Scientist: The target is the DUF1801 domain-containing protein from Pleomorphochaeta sp.: MEKKKISVQEYINNCRDEAKPWLEEIFKYIEKKYPSLESKILYSLPGYNFKNNYLIFGANKSYLSIHTRVLTLIDEGESYFHHINRGKGCIRIRYNQKDNMEPLKKYIDLIISNSE

The starting minibinder is: QRYKGFKEVRIRQTKDEVSARVEFNDGSSLAYRIPKDDDSPAVVIAPNGQQELWLVRQPDDSVVVSIPDGDNFLEIVVPAQ

Predicted complex (target, then binder):
Amino acid sequence: MEKKKISVQEYINNCRDEAKPWLEEIFKYIEKKYPSLESKILYSLPGYNFKNNYLIFGANKSYLSIHTRVLTLIDEGESYFHHINRGKGCIRIRYNQKDNMEPLKKYIDLIISNSE
Amino acid sequence: QRYKGFKEVRIRQTKDEVSARVEFNDGSSLAYRIPKDDDSPAVVIAPNGQQELWLVRQPDDSVVVSIPDGDNFLEIVVPAQ
């Protein structure tokens, strides 16, 4: 019998409607391109843990947040997107800025390649 | 590495904020607060760089306070008021 544990899929199923297409596409992209990576819940949020880093996503009220530990990757991430805000340890993408989806995939690749 | 062991965890909830303070067995502590009108995750890192405190507001307006413990997390749920 499972203990107090939600899955990444449960998080996505229960999150706000605006965030669902973002998270579904992001996790599908990562699963297809990086099949050896296992998604999990980290700090109550869905993501991936690496030896020296993490890649964690938050479904906030107005934006998707992308969290990583390495500040230079956050600094570099600002150049991948248009019209975004930087949060504390994260990049914030507003849900209605759908042209940021492909840049987000490239940013995810950057983080993963610098975390292995 | 297992977490360092907590001596005390204090959670305080008012109408305006949730705050958490964690005192570790070595006498160090971490503290942070998350206002009720801000849903951004908050990350607090101890001066030694080894201890983190995350406060994450949930869709039901509860707040989960999380601290890493090896491959797991110590989690405390602060219910919505």

Colleague: All structures and binding outcomes here come from a model, and none is measured.

Scientist: What does D39->H + E52->D + F73->Y do to the binder?

Colleague: It is predicted to be neutral, so the starting design remains the baseline. H39 loses a hydrogen bond to the target's K61 backbone, and Y73 leaves target L42 and Y43. D52 keeps the salt bridge to target R69, while its hydrogen bond moves from Y43 to Y54. New contacts with target G89, L71 and R69 may offset the losses.

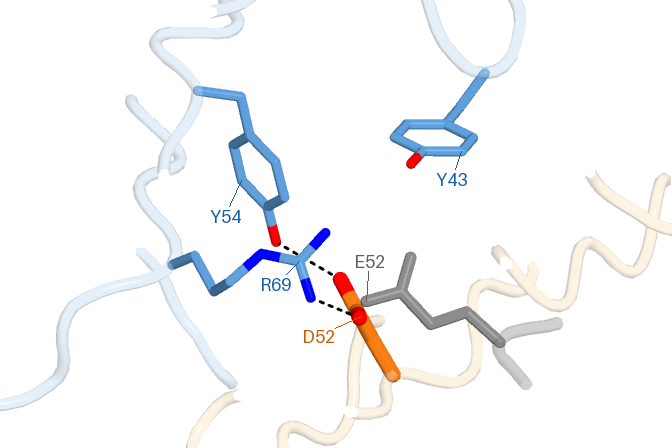
E52->D with target Y43, Y54 and R69, showing the old side chain in gray, the new in orange and target residues in blue. In every panel, a dashed line is a polar contact in that particular model; the text goes by what most predictions agree on, which may be fewer bonds.

Scientist: What about S40->A + W54->F?

Colleague: Predicted affinity is lower, and the model cannot place the binder reliably. Alanine lacks the hydroxyl of S40, which bonds to target Y63 and R92. Phenylalanine offers less surface than tryptophan to target Y43, Y54, I56 and H67. Either mutation could be responsible.

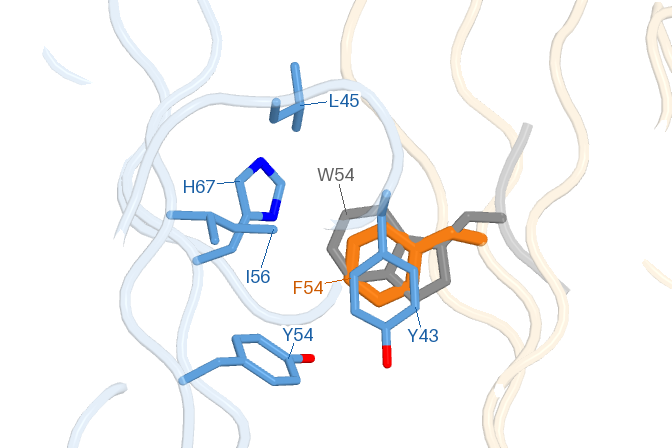
W54->F amid target Y43, L45, Y54, I56 and H67.

Scientist: And F73->R?

Colleague: It is predicted to be tolerated, leaving the baseline unchanged. Arginine still lies against target Y43, although it loses target L42, and binder S66 loses its own contact with Y43.

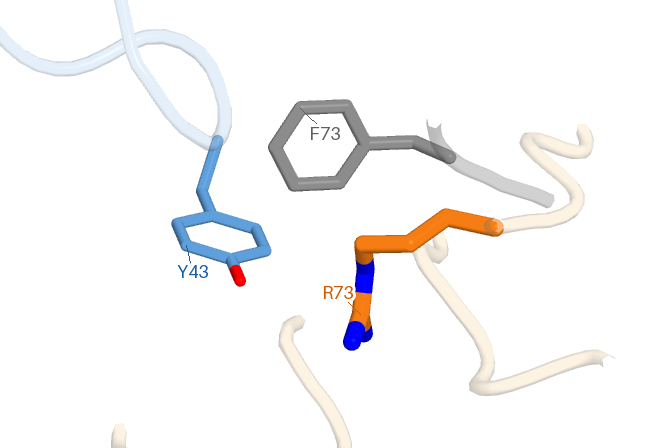
F73->R beside target Y43, with the old binder superimposed on the new pose.

Scientist: How does W54->K fare?

Colleague: This candidate is less likely to bind, by the model, and its placement is uncertain. A flexible, charged lysine probably cannot replace a broad ring among the target's aromatic and nonpolar side chains.

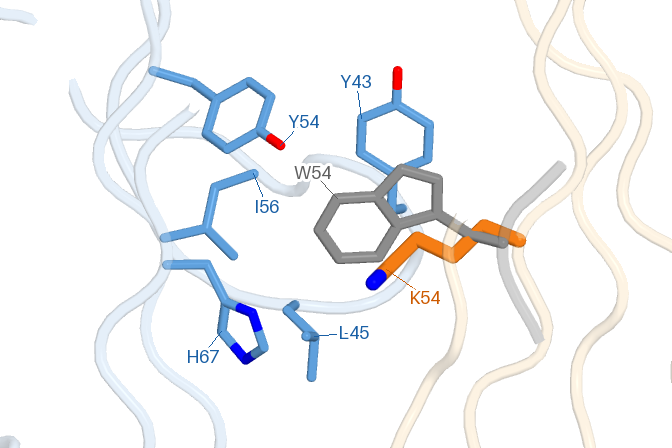
W54->K overlaid on the earlier pose, with target Y43, L45, Y54, I56 and H67.

Scientist: And W54->V?

Colleague: It scores below the baseline, with no dependable binding arrangement. Valine is nonpolar but small, suggesting that this patch needs reach as well as hydrophobicity.

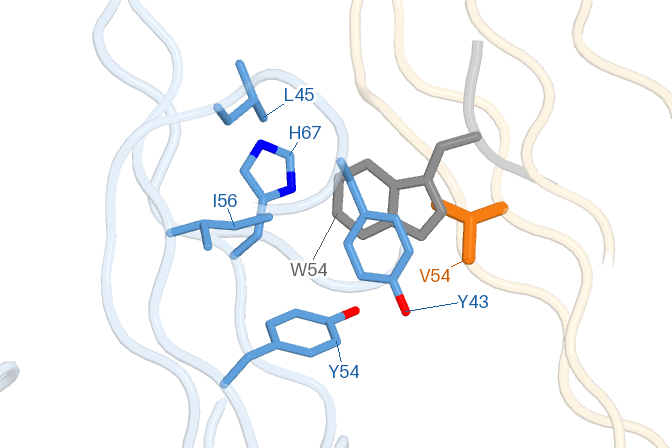
W54->V facing target Y43, L45, Y54, I56 and H67.

Scientist: What happens with S40->M?

Colleague: It is predicted to be damaging, and no clear pose emerges. Methionine removes the loop hydroxyl that bonds to target Y63 and R92 and adds a long side chain, which may be hard to accommodate.

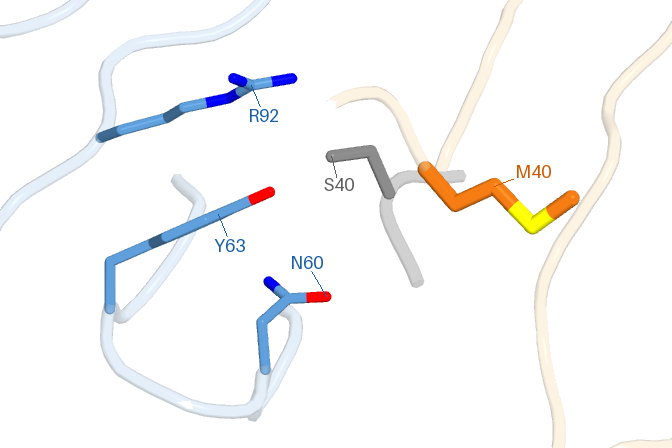
S40->M near target N60, Y63 and R92.

Scientist: How about S40->P + P68->R?

Colleague: Predicted affinity is higher, and this becomes the baseline. P40 gives up serine's hydrogen bonds and rests against target N60, so those bonds are not indispensable. On strand 6, R68 hydrogen-bonds to target Y43, which proline only grazed, despite approaching the target's positive R69. Binder E52 also gains a bond to target Y54. A stiffer loop or the new bonds could help, but neither mutation can be credited alone.

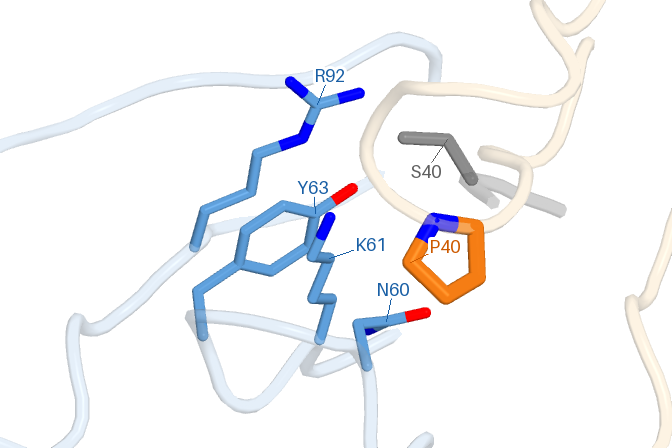
S40->P with target N60, K61, Y63 and R92.

Scientist: What does Y32->K do?

Colleague: It scores level with the baseline and is not kept. On strand 3, tyrosine's contact with target K88 gives way to two neighboring positive charges, apparently at little cost.

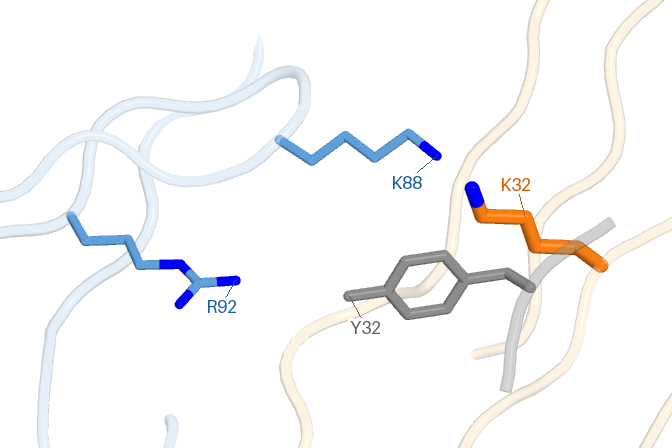
Y32->K near target K88 and R92.

Scientist: And S66->Q?

Colleague: The mutation is predicted to be deleterious. Glutamine stays against target Y43 and adds a hydrogen bond to S44, but binder E52 loses its bond to target Y54, and binder W54 loses target L45. The longer side chain may unsettle its neighbors.

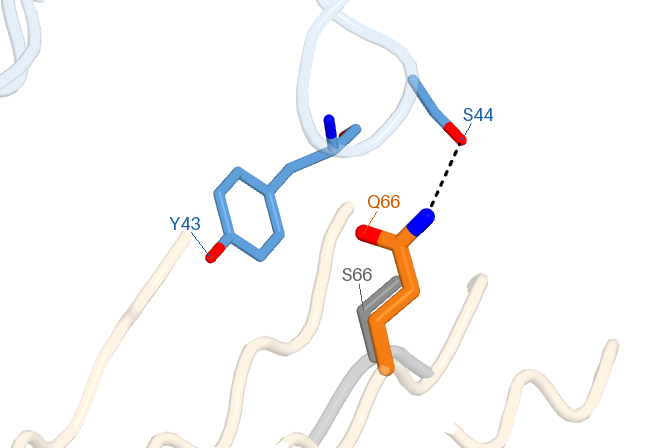
S66->Q beside target Y43 and S44.

Scientist: What comes of D37->H + V56->L + Q58->Y?

Colleague: That candidate scores far below the baseline and cannot be positioned with confidence. Beforehand, V56 sits against target L45, while D37 skims target K61 and Q58 skims target K3 and S44. Extra bulk on strand 5 might crowd the interface, but the individual effects are unresolved.

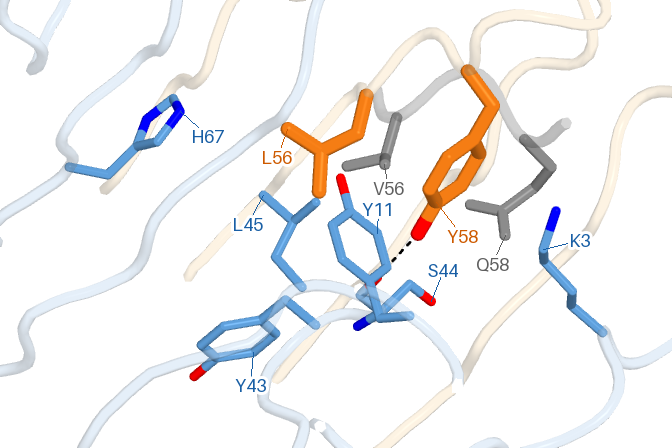
Q58->Y and V56->L with target K3, Y11, Y43, S44, L45 and H67.

Scientist: And D38->E + E52->D?

Colleague: Predicted affinity is lower. Position 38 makes no lasting contact either way. D52 retains the bond to target Y43 and the salt bridge to R69 but loses target Y54, while binder I45 gains contact with R69. Shorter reach is a plausible cause, although E52->D also appeared in a neutral combination.

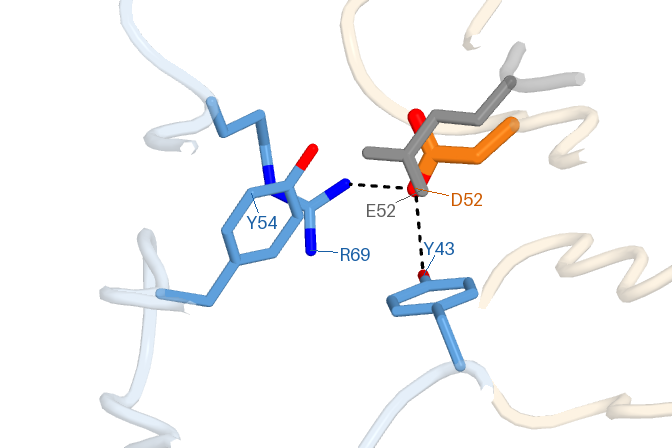
E52->D among target Y43, Y54 and R69.

Scientist: What does W54->V do on this baseline?

Colleague: By the model, it makes the design less likely to bind. Tryptophan spans target Y43, L45, Y54, I56 and H67, whereas valine reaches only Y43, which supports the need for a large side chain. Binder Y32 also loses target K88.

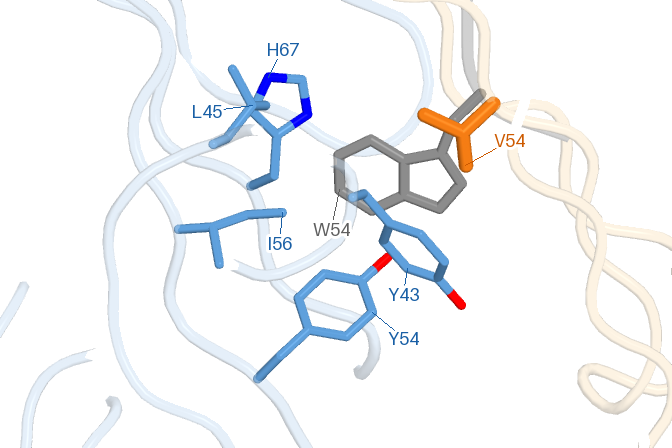
W54->V with target Y43, L45, Y54, I56 and H67.

Scientist: How about P41->I?

Colleague: It is predicted to be highly advantageous and joins the baseline. Proline, on strand 4, only brushes target N60 at this stage, whereas isoleucine settles against target L45 and G58. Its branched, nonpolar side chain probably fills space left open by the glycine. Binder D39 also gains a hydrogen bond to target Y63, and binder V56 gains contact with target S44.

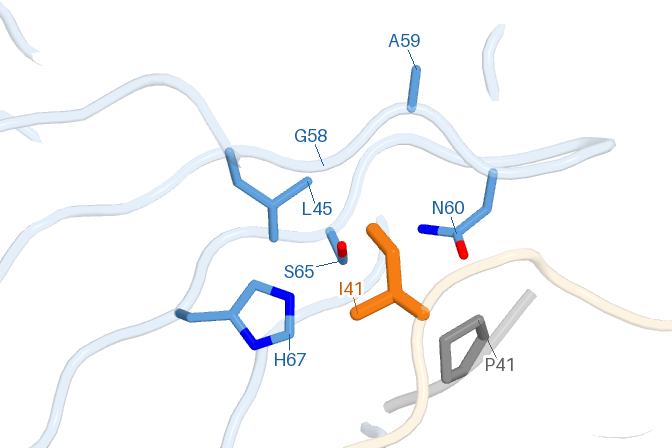
P41->I facing target L45, G58, A59, N60, S65 and H67.

Scientist: With I41 in place, what does S66->Q do?

Colleague: Predicted affinity is far lower, and the pose becomes unreliable. Serine fits against target Y43, and this repeated setback suggests there is little room for more.

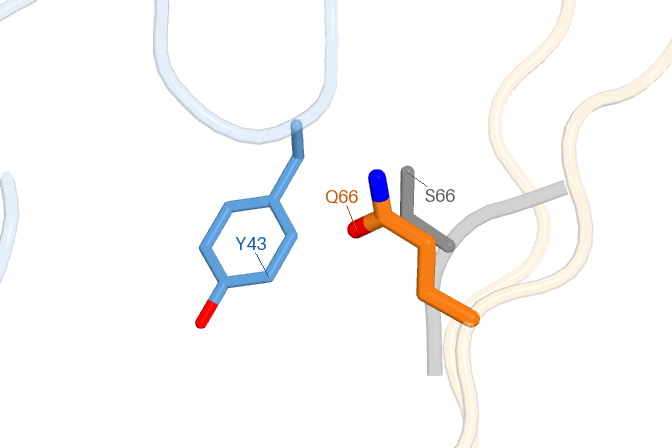
S66->Q next to target Y43.

Scientist: And F73->V?

Colleague: It is predicted to be neutral, so F73 stays. Valine hardly reaches target Y43, implying that the ring's contact from strand 7 contributes little.

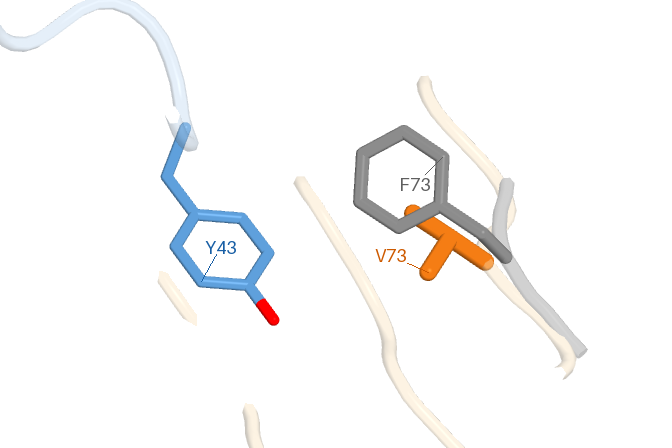
F73->V beside target Y43.

Scientist: What about W54->F + S66->T?

Colleague: The pair is predicted to be severely damaging. F54 keeps target Y43, I56 and H67 but loses L45 and Y54, while T66 still meets target Y43. New contacts from binder V44 to target K88 and binder R68 to target R69 do not compensate. The smaller ring, threonine's extra methyl or both may be responsible.

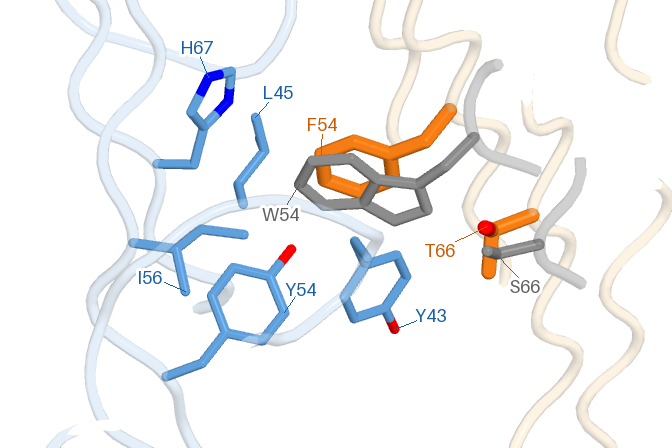
W54->F + S66->T with target Y43, L45, Y54, I56 and H67.

Scientist: How does F73->W fare?

Colleague: It scores below the baseline. Tryptophan fails to keep the contact with target Y43, and binder R68 loses its hydrogen bond to that residue. Since arginine and valine are tolerated here, the large ring may be disturbing its surroundings.

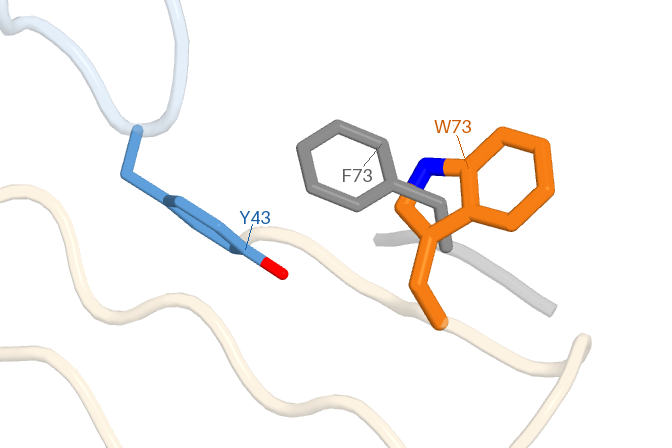
F73->W near target Y43.

Scientist: And R10->E + Y32->K + E75->K?

Colleague: This combination is predicted to be beneficial and is kept. None of the new residues contacts the target consistently. Previously, Y32 only grazed target K88, E75 only grazed target S44, and R10 had no stable partner. The contacts do not explain the gain.

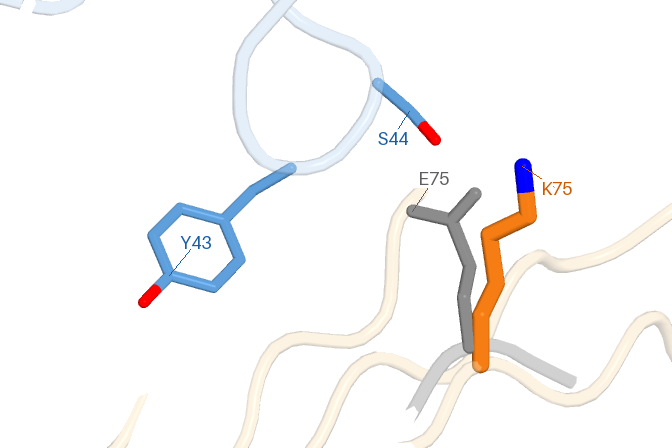
E75->K near target Y43 and S44.

Scientist: Which design is best overall?

Colleague: The one carrying R10->E + Y32->K + S40->P + P41->I + P68->R + E75->K. Its predicted affinity is far higher than the starting design's, and its interface is confidently modelled: QRYKGFKEVEIRQTKDEVSARVEFNDGSSLAKRIPKDDDPIAVVIAPNGQQELWLVRQPDDSVVVSIRDGDNFLKIVVPAQ

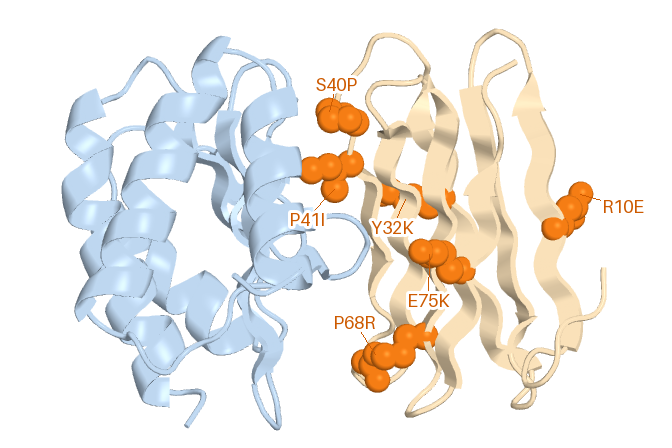
The final complex, with the target pale blue, the binder pale orange and side chains that differ from the start as orange spheres.

Scientist: So what does this target want from a binder?

Colleague: The predictions favor a nonpolar center built on tryptophan at binder position 54, covering target Y43, L45, Y54, I56 and H67, and isoleucine at 41, against target L45 and G58. Binder V56 adjoins them at target S44 and L45.

Around that center, they favor glutamate at 52, reaching target R69, Y43 and Y54, and a small serine at 66 against target Y43. Binder P40 and R68 are favored as a pair, meeting target N60 and Y43 respectively, while binder D39 hydrogen-bonds to target K61 and Y63.

Position 73 is more forgiving, though tryptophan is disfavored there. The predictions also argue against shrinking or charging position 54, placing methionine at 40 or lengthening 66 to glutamine, even when that adds a hydrogen bond.